The target is malate dehydrogenase (oxaloacetate-decarboxylating) from Pseudonocardiaceae.

Target sequence, possibly a single domain of the enzyme: MEHTVVAVVGGIGATSAVLRRYAALVEEQAGAVTRVVASDYGLPALPPGTNAVLLVRATAERAKKARDSIIGVPVLTDQDTTAIALTAALLTTLTRAGRSPETSRVVVAGANTMPMLNPVLLTAGIRDITTWNPADALAFPLRRIASDADAVINLVGGGGRFAWPRHAAPAVIVPDPARDPVLALPGLLHALTRHPHARLTPDVQHACAVALSAATPPGEQVPRRSDDALTRQIADAATAALHRGAAR

Starting nanobody, numbered sequentially along the chain: DVQLVESGGGLVQPGGSLRLSCAASGFTFSDYNMGWFRQAPGKEREFIGGILPGEDYTYYAVSVKGRFTISRDNSKNTLYLQMNSLRPEDTAVYYCAANGGHVSRLYRNYDYWGQGTLVTVSS

All structures and outcomes described here are computed predictions, and none comes from a measurement.

The first mutant carries H102S in CDR3 and leaves predicted affinity about level, so the starting design remains the incumbent, the best design so far. The binder's His102 only grazes target Asp136, whereas Ser102 rests against target Phe140, and binder Leu106 picks up a contact with target Asn118. These small rearrangements seem to add up to no net benefit.

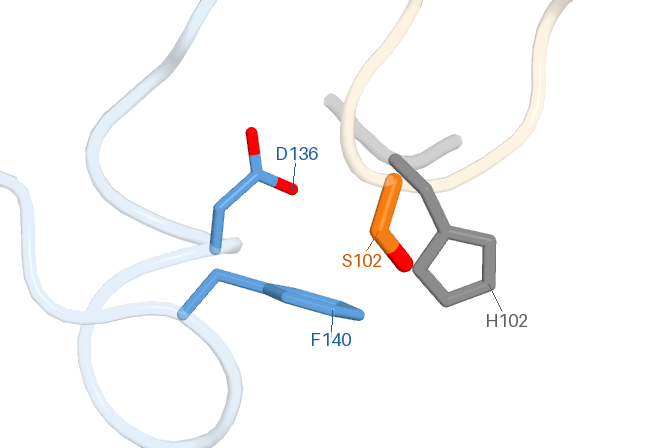
H102S is shown with the old side chain in gray, the new one in orange, and target residues Asp136 and Phe140 in blue. Each close-up shows one of several predicted models, with close polar atoms joined by dashes; the discussion ignores those that don't recur across predictions.

With H102K, computed binding goes down. The histidine's light touch on target Asp136 gives way to a complex that cannot be modelled with confidence. A lysine might be expected to pair with a nearby aspartate, but there is no reliable sign of that here.

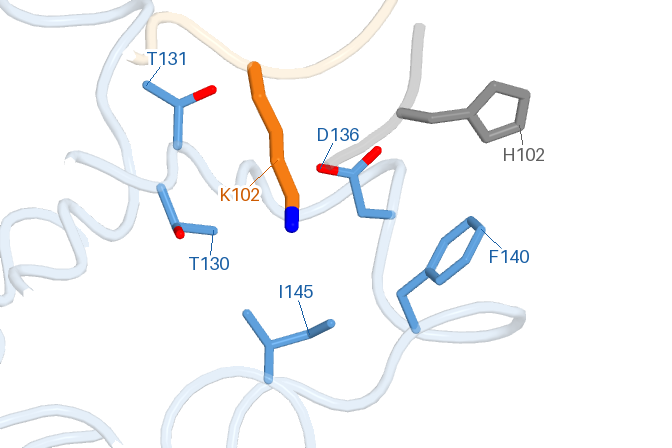
The H102K mutant is laid onto the incumbent's pose beside target Thr130, Asp136, Phe140 and Ile145.

R105L, also in CDR3, comes out behind the incumbent in the prediction. The binder's Arg105 lies against Thr130, on a strand of the target, while the leucine mutant has no dependable pose. Leucine keeps a hydrocarbon surface but gives up arginine's reach and charge, either of which may matter.

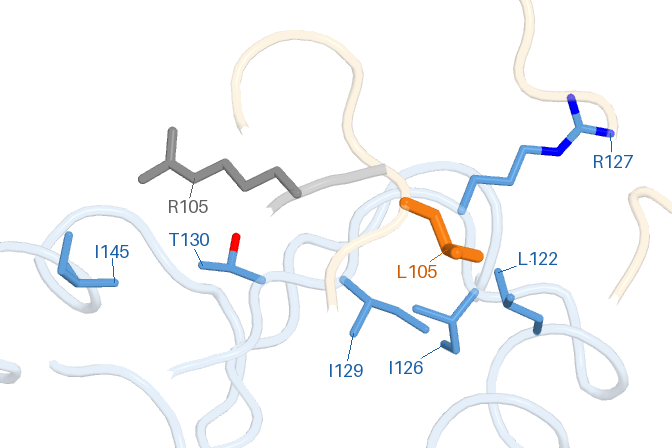
The R105L mutant is superimposed on the incumbent's pose, with target Arg127, Ile129, Thr130 and Ile145 among the residues drawn.

The CDR2 edit Y57P makes the modelled interaction weaker. Binder Tyr57 has no consistent target contact in the starting design, and the proline mutant cannot be placed reliably, so contacts do not explain the result. Proline restricts the backbone and removes its amide hydrogen, which could disturb the shape of CDR2.

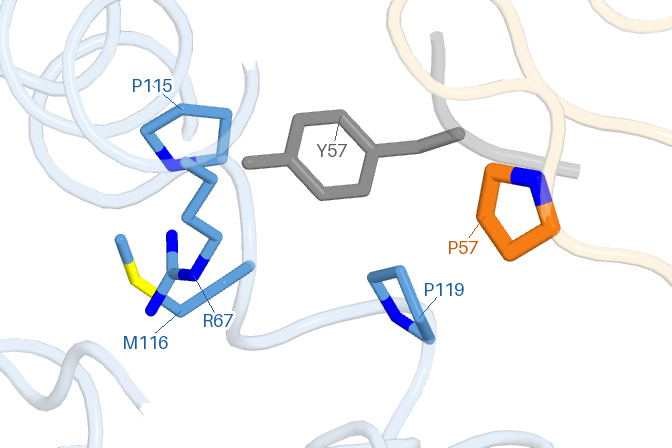
Y57P is shown with target Arg67, Pro115, Met116 and Pro119.

Predicted affinity is lower for R105Y. Where the binder's arginine leans on target Thr130, no trustworthy arrangement emerges for tyrosine. A large side chain with a polar tip is apparently not enough to stand in for a flexible, positively charged one.

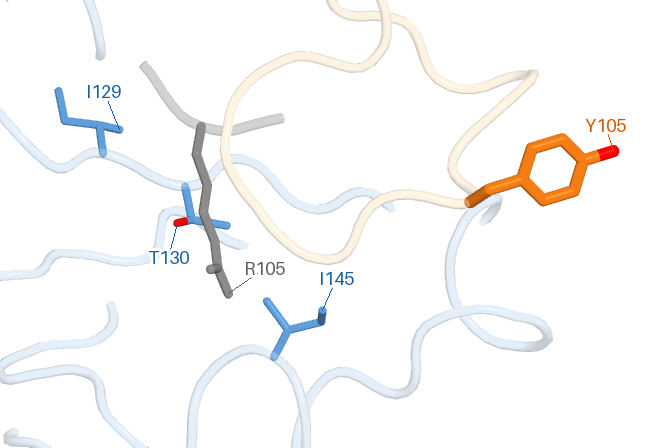
The R105Y mutant is overlaid on the incumbent's pose near target Ile129, Thr130 and Ile145.

The R105A mutant scores below the incumbent. Alanine removes most of the side chain that meets target Thr130, and the binder's placement becomes uncertain. Since small, aliphatic and aromatic replacements all fall behind, crowding alone is an unlikely cause, and something particular to arginine is probably favored.

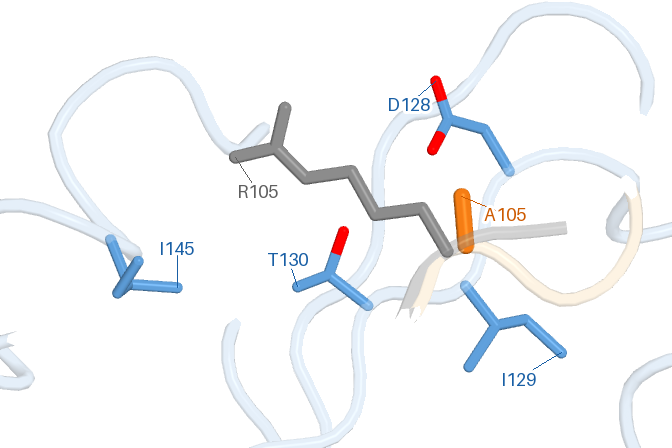
R105A appears with target Asp128, Ile129, Thr130 and Ile145.

When H102Q and S104T are made together, computed binding goes down. In the incumbent, His102 brushes target Asp136, and Ser104 forms a backbone-to-backbone hydrogen bond with target Thr131. The mutant yields no reliable pose. Threonine's extra methyl group sits close to the pairing backbone and might interfere, but its effect cannot be separated from that of the glutamine.

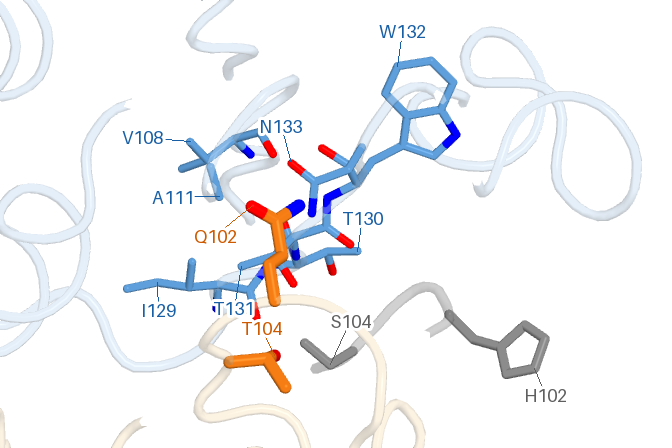
The mutant with H102Q and S104T is laid onto the incumbent's pose, with target Ile129, Thr130, Thr131 and Trp132 among the residues drawn.

Combining V103L and S104M makes the modelled interaction much stronger, and this mutant becomes the incumbent. The binder's Val103 sits against target Asp136, Phe140 and Ile145. Leu103 keeps Phe140 and Ile145, extends to target Thr130 and Trp132, and hydrogen-bonds to Asp136 through its backbone. Met104 retains the serine's main-chain pairing with target Thr131 and adds a further hydrogen bond from its backbone to that residue. Elsewhere, binder Leu52 now meets target Leu122, and binder Leu106 meets target Asn118.

The longer leucine plausibly fills the aromatic and aliphatic patch more completely than valine does, while CDR3 settles more closely along the target strand. Neither edit is tested alone, so the gain belongs to the pair, and both are carried forward.

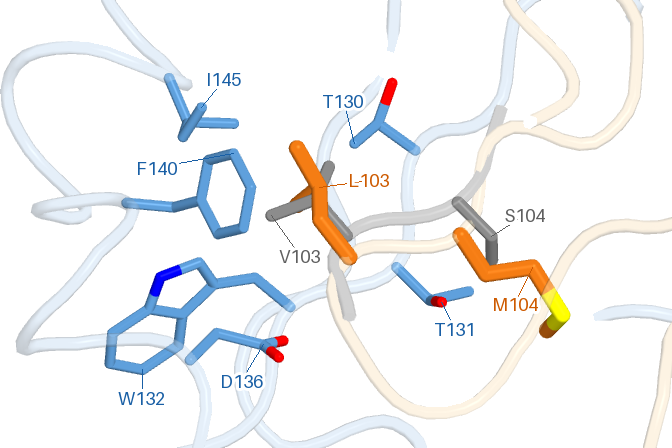
V103L and S104M are shown with target Thr130, Thr131, Trp132, Asp136, Phe140 and Ile145.

The mutant with M104S and L106F comes out far behind in the prediction, and it binds in a different modelled pose. In the incumbent, Met104 pairs with the backbone of target Thr131, while Leu106 pairs with that of target Ile129 and nestles against Asn118, Leu122 and Ile129. In the mutant, Ser104 hydrogen-bonds to target Thr130 and the Ile129 backbone, and Phe106 lies against target Thr130, Asp136, Phe140 and Ile145.

The phenylalanine thus occupies much of the patch that binder Leu103 otherwise uses. The ring may fit poorly at the leucine's site and push the loop out of register with the strand, although the loss of methionine could also contribute.

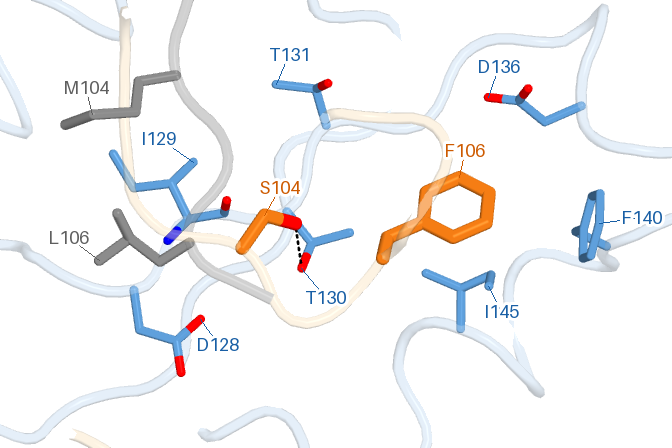
M104S and L106F are shown with the old binder laid onto the new pose, near target Ile129, Thr130, Thr131, Asp136, Phe140 and Ile145.

Y107Q, further along CDR3, sends computed binding sharply down. The binder's Tyr107 rests on target Leu122 and Arg127, whereas the glutamine mutant has no well-defined position on the target. Glutamine can hydrogen-bond but lacks the broad, flat face of a ring, which is probably what suits these neighbors.

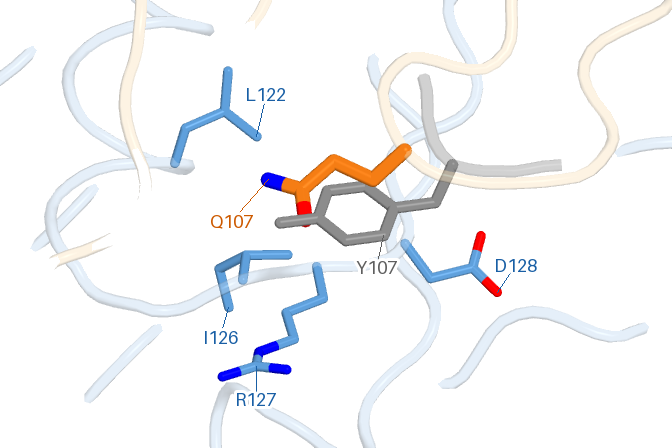
Y107Q is drawn beside target Leu122, Ile126, Arg127 and Asp128.

With Y107L, predicted affinity is much lower. Leu107 still touches target Arg127 but loses target Leu122, and binder Tyr57 loses a hydrogen bond that it makes in the incumbent to the backbone of target Pro119. Hydrophobic character alone seems insufficient at position 107, where the reach and shape of a ring may be needed.

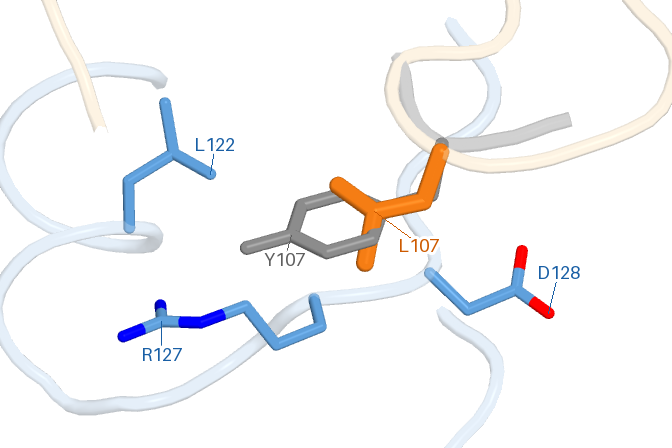
Y107L is shown with target Leu122, Arg127 and Asp128.

Y57F scores above the incumbent and takes its place. Although binder Tyr57 has no steady partner in the starting design, in the Leu103 and Met104 background it lies against target Pro119, Leu122 and Pro202, with hydrogen bonds to Thr123 and the Pro119 backbone. Phe57 gives up those hydrogen bonds and keeps all of the packing.

The ring therefore appears to be the useful part on this surface of proline and leucine. A hydroxyl must shed water to enter an interface, and its hydrogen bonds here may not repay that cost.

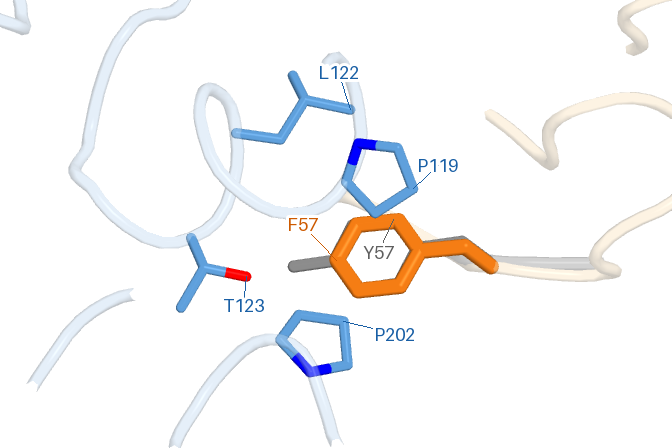
Y57F appears with target Pro119, Leu122, Thr123 and Pro202.

The modelled interaction gets far weaker with Y107D. In the current incumbent Tyr107 leans on target Arg127, but Asp107 finds no lasting contact, despite having the opposite charge to that arginine. Binder Leu103 also loses its contact with target Trp132 and its backbone hydrogen bond to target Asp136, while binder His102 gains a hydrogen bond to Asp136. A short, charged side chain at position 107 seems to unsettle other parts of the loop as well.

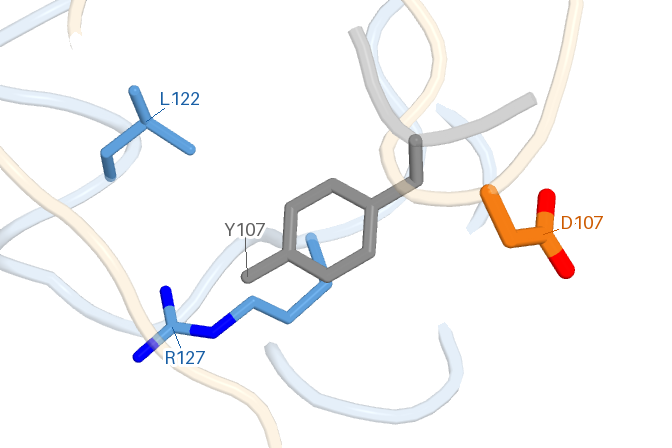
Y107D is drawn with target Leu122 and Arg127.

Y107F comes out ahead in the prediction and is carried forward in the new incumbent. Where Tyr107 touches only target Arg127, Phe107 reaches both Arg127 and Leu122, though binder Leu106 lets go of target Asn118. Removing the hydroxyl may let the ring settle more comfortably against the leucine. Taken with the glutamine, leucine and aspartate mutants, this suggests a preference for a side chain that is both aromatic and nonpolar.

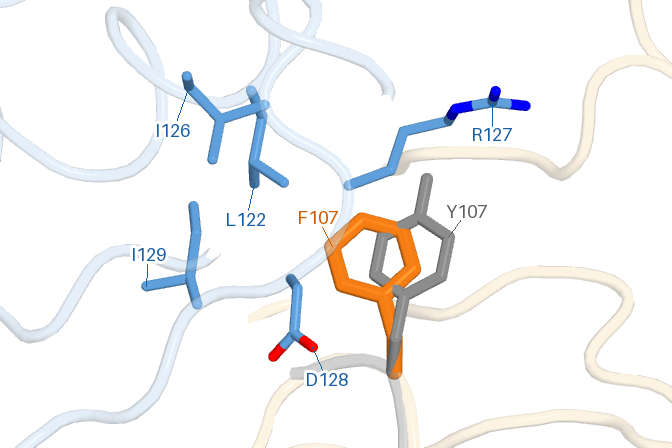
Y107F is shown among target Leu122, Ile126, Arg127, Asp128 and Ile129.

F107N together with R108Y scores far below the incumbent. Asn107 touches target Arg127 and hydrogen-bonds to its backbone, but lacks the phenylalanine's contact with target Leu122. The binder's Arg108 forms a salt bridge with target Asp128 while lying near the like charge of the target's own Arg105. Tyr108 removes both interactions, and instead rests on Asp128 and hydrogen-bonds to it.

Along the loop, binder Met104 loses a backbone hydrogen bond to target Thr131, and binder Arg105 comes away from target Thr130. The new polar contacts apparently do not compensate. Other mutants make the missing ring a likely contributor, so the cost of R108Y itself remains unknown.

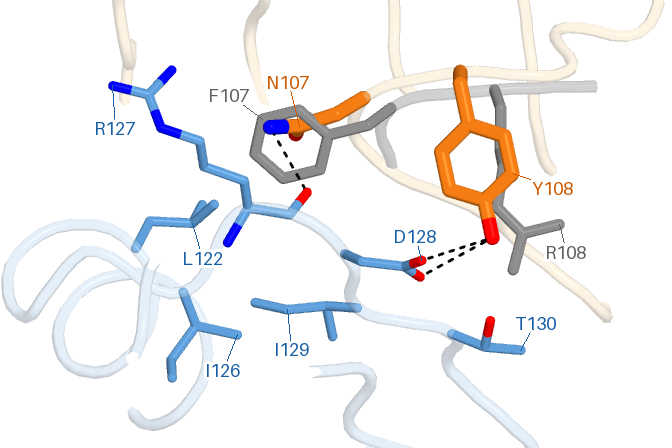
F107N and R108Y appear with target Leu122, Arg127, Asp128 and Thr130 among the residues drawn.

For L106V, computed binding goes down steeply. Like the binder's Leu106, Val106 touches target Leu122 and Ile129 and pairs with the Ile129 backbone, so the contacts do not account for the drop. Valine is shorter and branches nearer the main chain, and it may meet the same neighbors while filling the space between them less well.

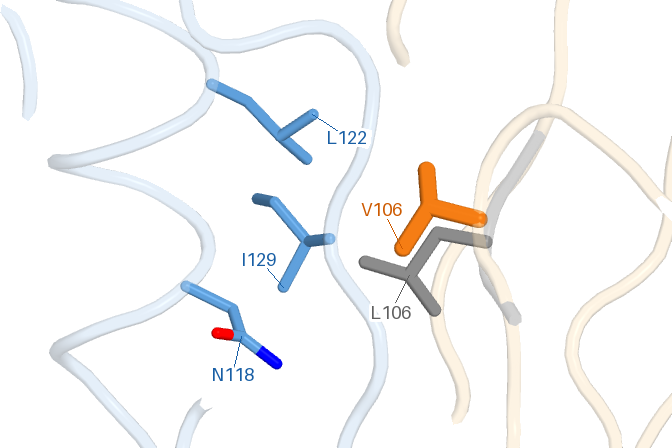
L106V is shown beside target Asn118, Leu122 and Ile129.

Predicted affinity is far lower when E55V and F57I are combined in CDR2. The binder's Glu55 only skims target Pro115, and Val55 has no steady partner. Ile57 keeps the phenylalanine's contact with target Pro119 but loses Leu122 and Pro202. That smaller footprint is a plausible cause, though removing the glutamate's charge may also matter, and the edits are not separated.

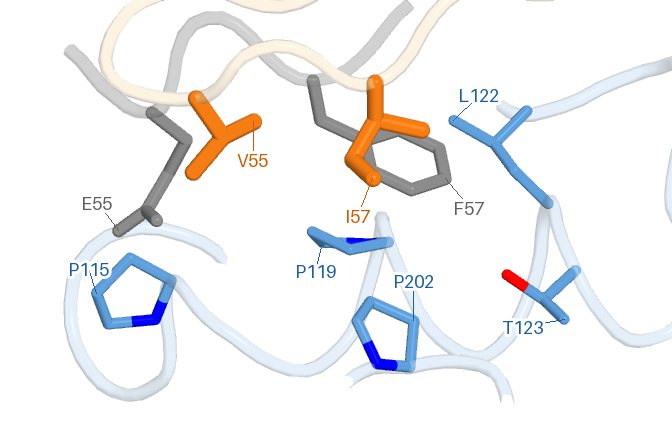
E55V and F57I are drawn with target Pro115, Pro119, Leu122, Thr123 and Pro202.

The best design overall carries Y57F, V103L, S104M and Y107F. Its predicted affinity is much higher than that of the starting nanobody, and its interface is modelled with confidence.

Final sequence: DVQLVESGGGLVQPGGSLRLSCAASGFTFSDYNMGWFRQAPGKEREFIGGILPGEDFTYYAVSVKGRFTISRDNSKNTLYLQMNSLRPEDTAVYYCAANGGHLMRLFRNYDYWGQGTLVTVSS

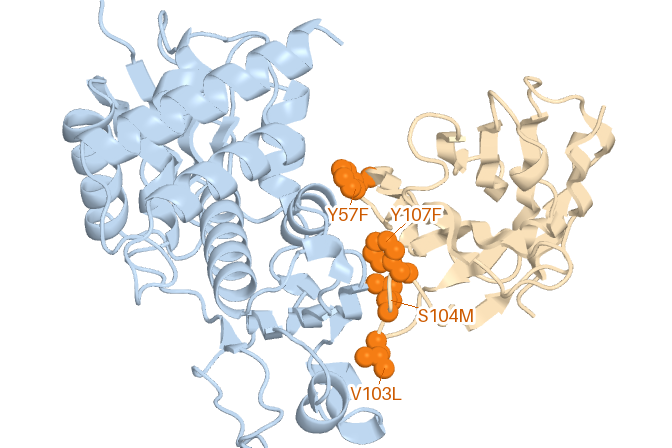
The whole final complex is shown with the target in pale blue, the binder in pale orange, and the side chains that differ from the start as orange spheres.

Against this target, the predictions favor a CDR3 that runs along the target strand, with the backbones of binder positions 104 and 106 hydrogen-bonded to target Thr131 and Ile129. Well-fitted nonpolar side chains surround that pairing. Binder Leu103, favored jointly with Met104, covers target Trp132, Phe140 and Ile145, and leucine at position 106 fits against target Leu122 and Ile129. The target's helical Leu122 is a hub, also contacted by binder Leu52, Phe57, Tyr59 and Phe107. At both 57 and 107 the predictions prefer phenylalanine to tyrosine.

Among the binder's polar residues, arginine at position 105, against target Thr130, is preferred to every replacement tried. Arg108 supplies a salt bridge to target Asp128, although its value is not tested alone. His102 hydrogen-bonds to target Asp136 in the final model, and in the starting background that position tolerates serine but does less well with lysine.

The predictions argue against removing the ring at position 107, shortening Leu106 to valine and placing proline at position 57. Isoleucine at 57, threonine at 104 and phenylalanine at 106 also look unpromising, though each is seen only alongside another edit. Around target Leu122, the models favor close nonpolar packing over additional side-chain hydrogen bonds.